Designing an antibody against a bacterial phosphoesterase

The binder covers a patch of loops and neighbouring strands on a bacterial phosphoesterase, a surface that mixes charged side chains with aromatic and aliphatic ones. All structures and binding outcomes here come from prediction, and none has been measured.

The target sequence is: MSDASLVIGLISDTHGQVRADVHRALGGVAFILHAGDVCGDEVLMELDLIAPTIAVRGNCDDPDHPRLVRAIERVERGVRIHVSHGHELGVPTVDRLLAAYDADVIVYGHTHRPLFARAGARLVVNPGAAGPRRFDIVPSVARLTIGAGGAVDVELVELSA

The starting antibody Fv is: VH: QVQLVQSGSELKKPGASVKVSCKASEYLFKNSFINWVKQAPGQGFEWMGWILTLTGSTTYAQGFTGRFVFSLDTSVSTAYLQISSLKAEDTATYYCANSNGKGFDYWGQGTTVTVSS VL: DVVMTQTPPSLPVNPGEPASISCRSSQSLLDYDGDTYLHWYLQKPGQSPQLLIYKASNRASGVPDRFSGSGSGTDFTLKISWVEAEDVGVYFCSQSLESPATFGGGTKLEIK

In silico complex, binder last:
Amino acid sequence: MSDASLVIGLISDTHGQVRADVHRALGGVAFILHAGDVCGDEVLMELDLIAPTIAVRGNCDDPDHPRLVRAIERVERGVRIHVSHGHELGVPTVDRLLAAYDADVIVYGHTHRPLFARAGARLVVNPGAAGPRRFDIVPSVARLTIGAGGAVDVELVELSA
Amino acid sequence: QVQLVQSGSELKKPGASVKVSCKASEYLFKNSFINWVKQAPGQGFEWMGWILTLTGSTTYAQGFTGRFVFSLDTSVSTAYLQISSLKAEDTATYYCANSNGKGFDYWGQGTTVTVSS
Amino acid sequence: DVVMTQTPPSLPVNPGEPASISCRSSQSLLDYDGDTYLHWYLQKPGQSPQLLIYKASNRASGVPDRFSGSGSGTDFTLKISWVEAEDVGVYFCSQSLESPATFGGGTKLEIK
């Protein structure tokens, strides 16, 4: 284990399933941030087998679910991380996300489309949808790495199964 | 204005190969599915598959898994459709079209491939 | 594959009259996100297709107000509140919920 790096799993839009390949894709992460549309307790229980999981509420989620919050705000190694589903903004564009949230890394979901965009030192990330395969959705997750100096890197991991 | 510009129409003999290009704006090419769609003469549309510009990942429709290859040249924001071992039934207009969750919102002008002995 | 059934195959109309085109899918096009992945395209003579309506009821940029889409589940309608000469062409519905994407057989709109 490295004292120099923190690896965080990013997942979104599971829509009630955890693909078997998620266990490989998020193996070894310190914890998992779920950007909403969890759509069932069994998803959280399965992800907890991989790593401690924190999740925000999306469109399909029970508004009274005790484990789901409106947004996550965390600081990890001096890096400010915001997670919300993005549906609260209507169409979550990079410009709208940067305007709405004051964080170094902004993680969102909702669109089912992976996106990595840098704006100066700030990073906007959509890990894509990890749930059912649809016409123009490649199931995916992301791995966010924070180095000892606070350097941030992100890797998209496509899910085969 | 975002647009997709395709290479010119081609006349080929059976057994030959053809490579159709589809140049996209840099903005569109950054994170988009480039789809290929076939329209045989007097027919409707048949989806052939897509290539994801972010990763190069491909999906081919059944019936297009053999002789058909999608590829990218990211340095010039261009997607390609290559058809090998051309047959008369490959005679069609081929379109590239992008998708990003709103159906096919931009289409190239089409490239007609005519396969004639 | 999702089968898209489109009627009528041909639609002659007088200028200024309304037009209505029906599209049915072999399964629901409603996704878990609450959106319906049914789209309408127009292919004018000698041109590539252009998107008219996306996600059942949303007009694409630059599409006149006289075009509207409606429906849910498996039954969908494209309406033109009054037909103009520039509306001539073949109209296609398409679904993008399931792979492969599939298209209706088309409706040729003609001026009488």

Numbering runs sequentially along each chain. Binder residues are marked heavy or light, and all others belong to the target. At the start, both chains surround Phe135 in the loop from Pro132 to Val138, while heavy CDR-H2 reaches Pro114 and the strand residues Leu156 and Glu158. Each candidate is made from the current lead, initially this starting design, and compared with it.

Once heavy Asn35Glu, heavy Ser57Asn and light Ser99Gly are introduced, the binder is predicted to bind more weakly. In the lead, heavy Ser57 in CDR-H2 hydrogen-bonds to Glu158, light Ser99 in CDR-L3 rests against Phe135, and heavy Asn35 in CDR-H1 grazes that ring. The candidate cannot be placed reliably, so its contacts are unknown. A charge beside the ring or the missing serines could each be responsible.

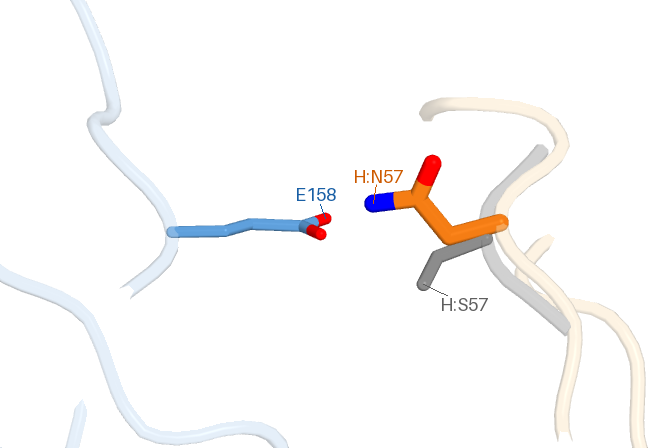
Heavy Ser57Asn near Glu158, overlaid on the earlier pose, with the old side chain gray, the new one orange and the target blue. In every panel, a dashed line is a polar contact in that particular model; a bond that most other predictions lack is treated as absent in the text.

With heavy Leu52Asp, predicted binding is weaker than the current lead's. This CDR-H2 leucine lies at the edge of contact with Val138 and Glu158. The new pose is uncertain, but a carboxylate plausibly suits neither a hydrophobic neighbour nor an acidic one.

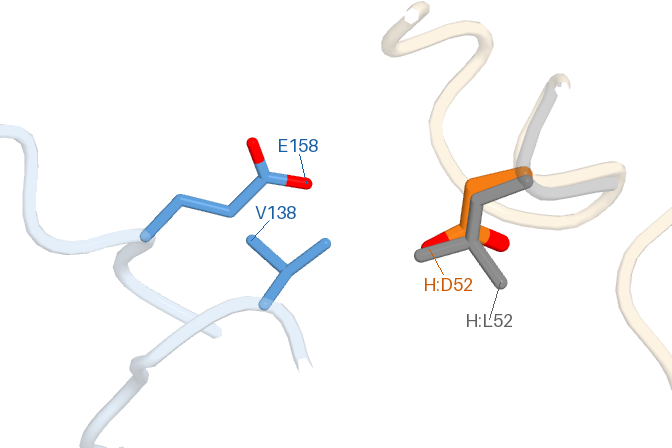
Heavy Leu52Asp beside Val138 and Glu158, overlaid on the earlier pose.

The light Asp31Gln variant loses predicted affinity. Light Asp31 in CDR-L1 forms a salt bridge with Arg134, which a neutral glutamine cannot reproduce. That is the likely cost, although no dependable structure confirms it.

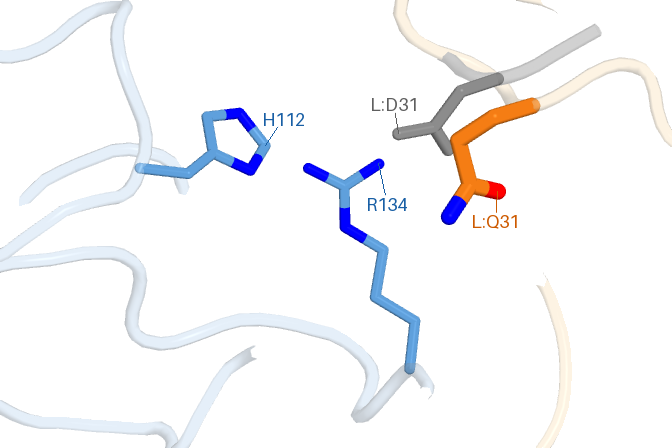
Light Asp31Gln with His112 and Arg134.

Introducing light Ala101Gln gives a weaker binder in the prediction. The alanine, in CDR-L3, sits against Phe135. The variant's placement is unresolved, but a longer, polar side chain probably crowds the space around the ring.

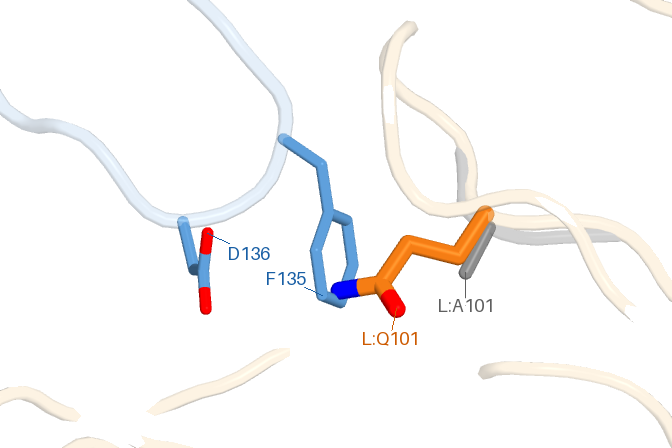
Light Ala101Gln near Phe135 and Asp136, overlaid on the earlier pose.

The candidate with heavy Asn31Leu, heavy Ser99Glu and light Tyr32Phe is expected to bind more weakly than the lead, and its pose is unclear. Heavy Asn31 in CDR-H1 hydrogen-bonds to the Pro114 backbone, heavy Ser99 in CDR-H3 hydrogen-bonds to Asp136, and light Tyr32 in CDR-L1 lies against His15 and Pro132. Leucine cannot make the first bond, and glutamate would put like charges together at the second, but the three effects cannot be separated.

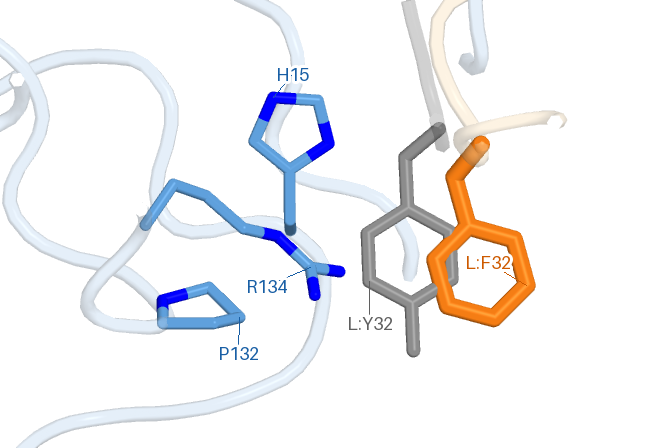
Light Tyr32Phe with His15, Pro132 and Arg134, overlaid on the earlier pose.

The variant carrying heavy Phe33His, Thr55Ile and Asn100Asp roughly keeps its predicted affinity and is not adopted. In the lead, heavy Phe33 in CDR-H1 contacts Arg113, Asp136 and Val138, heavy Thr55 in CDR-H2 hydrogen-bonds to Glu158, and heavy Asn100 in CDR-H3 brushes Arg113 and Asp136. Without a trustworthy pose, the tie is unexplained and says little about each substitution.

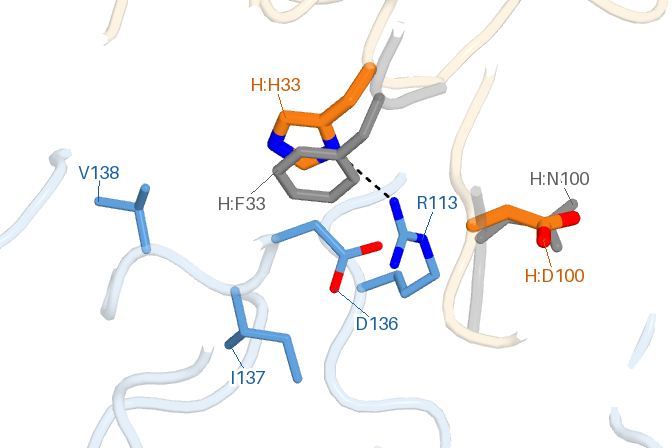
Heavy Phe33His and Asn100Asp with Arg113, Asp136, Ile137 and Val138.

Once heavy Ser99Pro is introduced, the binder becomes weaker by prediction. Proline lacks the hydroxyl that serine offers Asp136, and it restricts the CDR-H3 backbone. Either could matter, as the model settles on no clear arrangement.

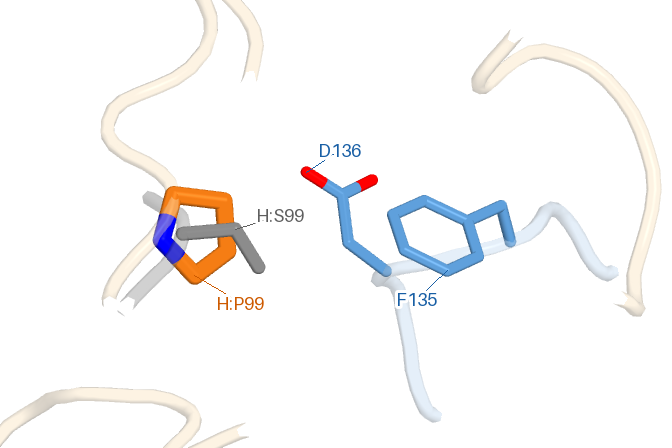
Heavy Ser99Pro near Phe135 and Asp136.

With heavy Asp105Glu, the binder is predicted to bind more strongly, and it becomes the current lead. Neither acid at this CDR-H3 position makes steady contact with the target. Elsewhere, heavy Thr55 gains packing against Leu156. The effect is presumably indirect, and the contacts do not reveal its cause.

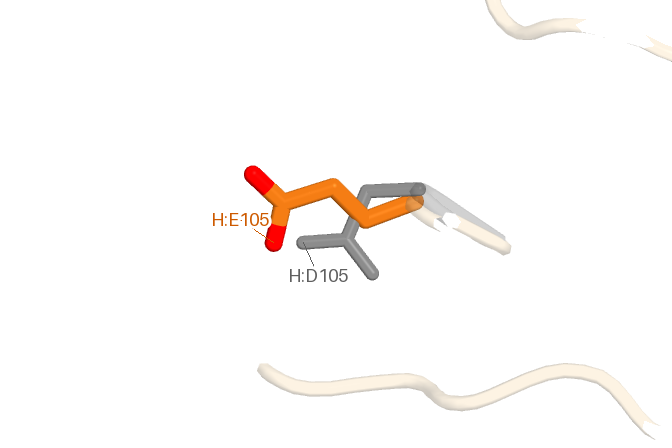
Heavy Asp105Glu, with the old binder overlaid on the new pose and no target residue close enough to draw.

The light Tyr32Ile, Ser96Ile and Leu97Gln variant loses a great deal of predicted affinity and has no reliable pose. In the current lead, light Tyr32 hydrogen-bonds to His112 and lies against it and Pro132. In CDR-L3, light Ser96 touches Phe135, and light Leu97 forms a backbone-to-backbone hydrogen bond with it. Losing the tyrosine and adding branched bulk beside Phe135 are both plausible causes.

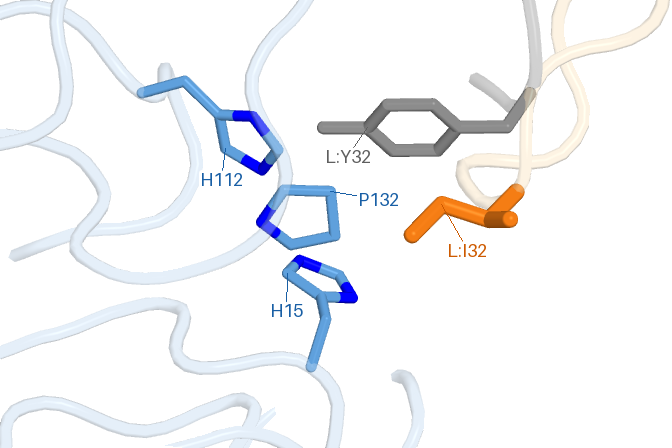
Light Tyr32Ile with His15, His112 and Pro132.

Introducing light Tyr32Phe alone makes a weaker binder in the model. The ring stays and only the hydroxyl goes. This suggests that the hydrogen bond to His112 is useful in this lead, though the variant's own contacts are uncertain.

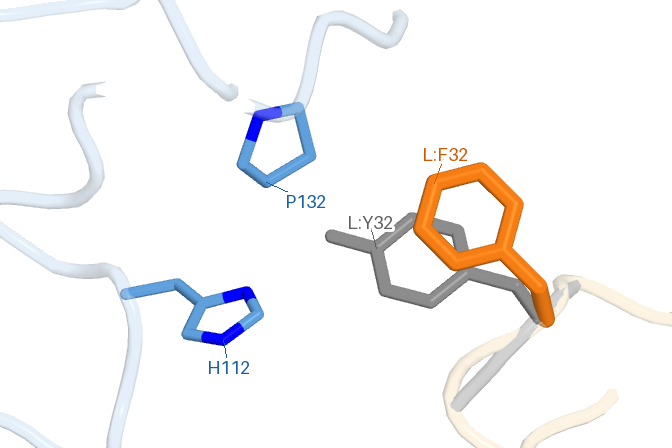
Light Tyr32Phe beside His112 and Pro132, overlaid on the earlier pose.

The candidate with heavy Leu52Phe, light Leu97Phe and light Ser99Ile is computed to bind more strongly than the lead, and all three substitutions are carried forward. Heavy Phe52 reaches Pro114, where the leucine only skimmed Glu158. Light Phe97 keeps the backbone bond to Phe135 and adds packing on Arg134, while light Ile99 takes over the serine's contact with Phe135. Larger nonpolar side chains seem to cover this surface better, but the credit belongs to the group.

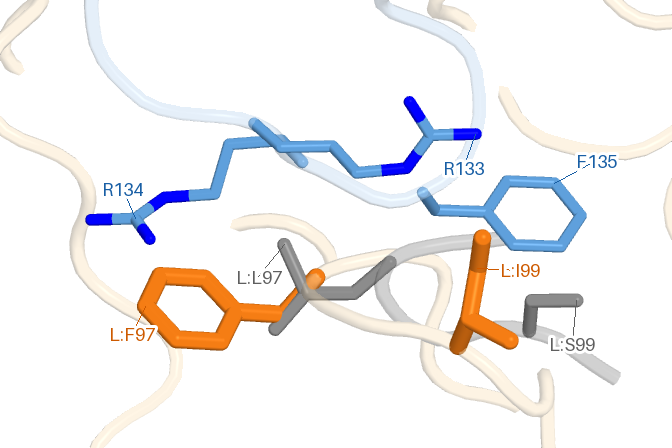
Light Leu97Phe and Ser99Ile with Arg133, Arg134 and Phe135.

The heavy Leu54Phe variant gains predicted affinity and becomes the lead. The CDR-H2 leucine already touches Pro114 and Leu156. Phenylalanine keeps both and extends to Phe116, and neighbouring heavy Phe52 now meets Val138. The broader ring probably fills out this hydrophobic patch where loop meets strands.

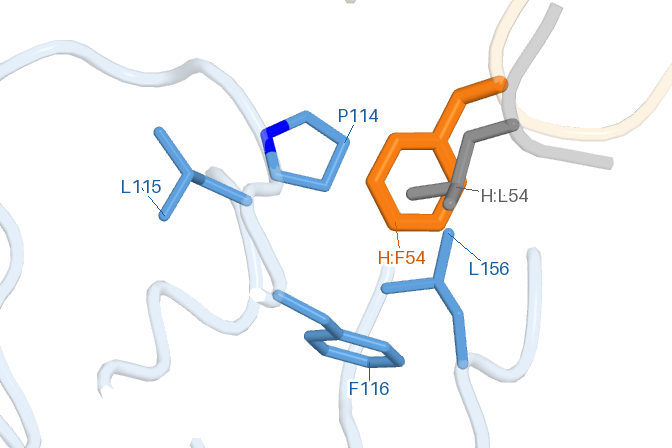
Heavy Leu54Phe with Pro114, Leu115, Phe116 and Leu156.

Once heavy Phe33His, Asn35Phe and Gly101Arg are introduced, predicted binding becomes far weaker, with no credible pose. In the lead, heavy Phe33 lies on Asp136 and Val138, heavy Asn35 just reaches Phe135, and the backbone of heavy Gly101 in CDR-H3 hydrogen-bonds to Asp136. Histidine also appeared in the earlier tie, so suspicion falls more on the two bulky replacements, which may crowd the target loop.

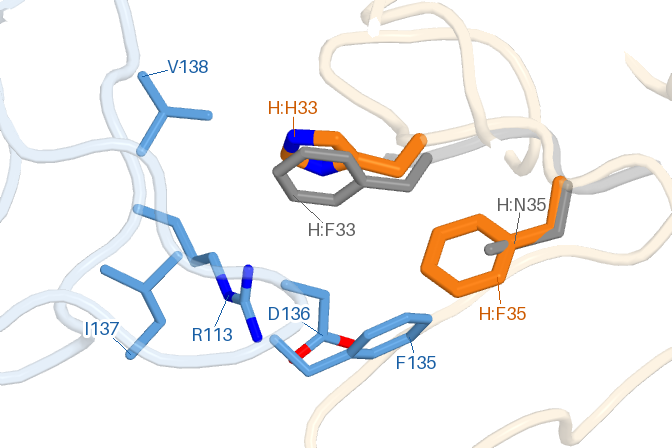
Heavy Phe33His and Asn35Phe with Arg113 and Phe135 through Val138, overlaid on the earlier pose.

With heavy Phe29Leu, heavy Ile34Met and light Glu98Tyr, the binder is predicted to bind more strongly and takes over as lead. Neither CDR-H1 position steadily touches the target, before or after, and light residue 98 in CDR-L3 only grazes Phe135 in either form. Heavy Trp50 gains packing on Asp136, and light Ile99 on Arg134. Meanwhile, hydrogen bonds from heavy Trp50 to the Phe135 backbone and from the heavy Asn100 backbone to Asp136 disappear. The loops may settle differently, but this exchange does not clearly explain the gain.

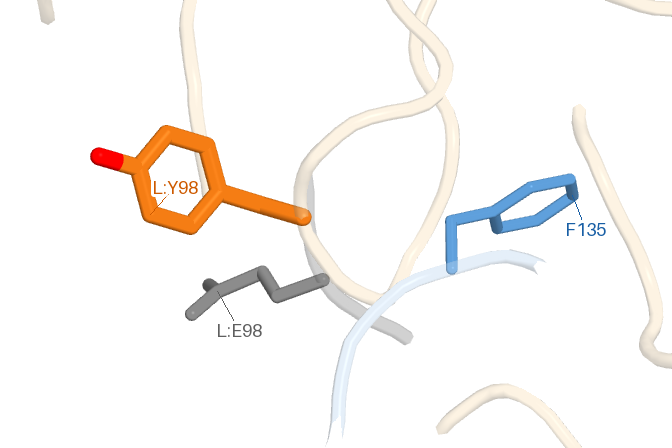
Light Glu98Tyr near Phe135.

The light Ile99Ser variant, which restores the starting residue, loses much of its predicted affinity. Isoleucine spans Arg133, Arg134 and Phe135, whereas serine reaches only Phe135. Heavy Trp50 recovers its hydrogen bond but loses packing on Asp136, and heavy Phe33 loses Ile137. This single substitution shows that light Ile99 matters in the model, probably by covering the arginines' nonpolar stems and steadying the loop.

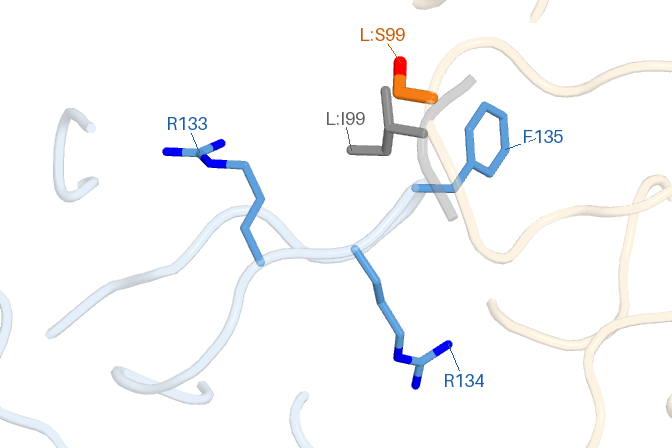
Light Ile99Ser with Arg133, Arg134 and Phe135.

Introducing heavy Phe52Leu, Phe54Leu and Asn100Thr yields a weaker predicted binder, so the lead stands. Heavy Leu52 keeps Val138 but gives up Pro114, and heavy Leu54 keeps Pro114 but gives up Phe116 and Leu156. Heavy Thr100 merely rests against Arg113, to which the asparagine hydrogen-bonds. The result agrees with the earlier benefit of heavy Phe54, though all three may contribute.

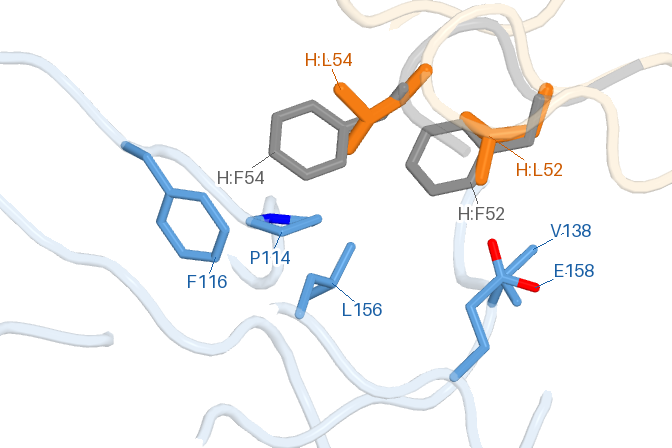
Heavy Phe54Leu and Phe52Leu with Pro114, Phe116, Val138, Leu156 and Glu158.

The best design therefore carries heavy Phe29Leu, Ile34Met, Leu52Phe, Leu54Phe and Asp105Glu, with light Leu97Phe, Glu98Tyr and Ser99Ile. It is predicted to bind far better than the start, through a confidently modelled interface.

Its sequence is: VH: QVQLVQSGSELKKPGASVKVSCKASEYLLKNSFMNWVKQAPGQGFEWMGWIFTFTGSTTYAQGFTGRFVFSLDTSVSTAYLQISSLKAEDTATYYCANSNGKGFEYWGQGTTVTVSS VL: DVVMTQTPPSLPVNPGEPASISCRSSQSLLDYDGDTYLHWYLQKPGQSPQLLIYKASNRASGVPDRFSGSGSGTDFTLKISWVEAEDVGVYFCSQSFYIPATFGGGTKLEIK

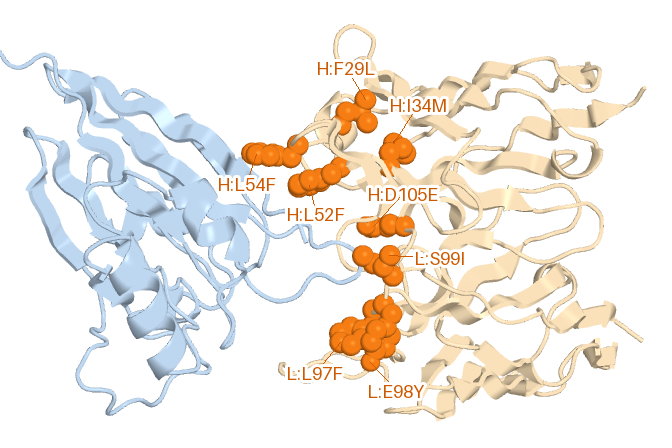
The final complex, with the target pale blue, the binder pale orange and side chains that differ from the start as orange spheres.

The predictions favor a binder that encloses Phe135, using heavy Trp47, Trp50 and Phe104 with small side chains at light 96 and 101. They favor larger hydrophobic residues beside that enclosure, most clearly light Ile99 along Arg133 to Phe135 and heavy Phe54 over Pro114, Phe116 and Leu156. Heavy Phe33, heavy Phe52 and light Phe97 extend this packing, although their individual value is less certain.

The polar partners to keep are light Asp31 for Arg134, heavy Ser99 and the heavy Gly101 backbone for Asp136, and tyrosine at light 32. Heavy Thr55 and Ser57 also bond to Glu158, and heavy Asn31 and Asn100 to the Arg113 and Pro114 segment, but none is tested alone. The predictions argue against an acid at heavy 52, proline at heavy 99, glutamine at light 31 or 101, and shrinking light 99 to serine.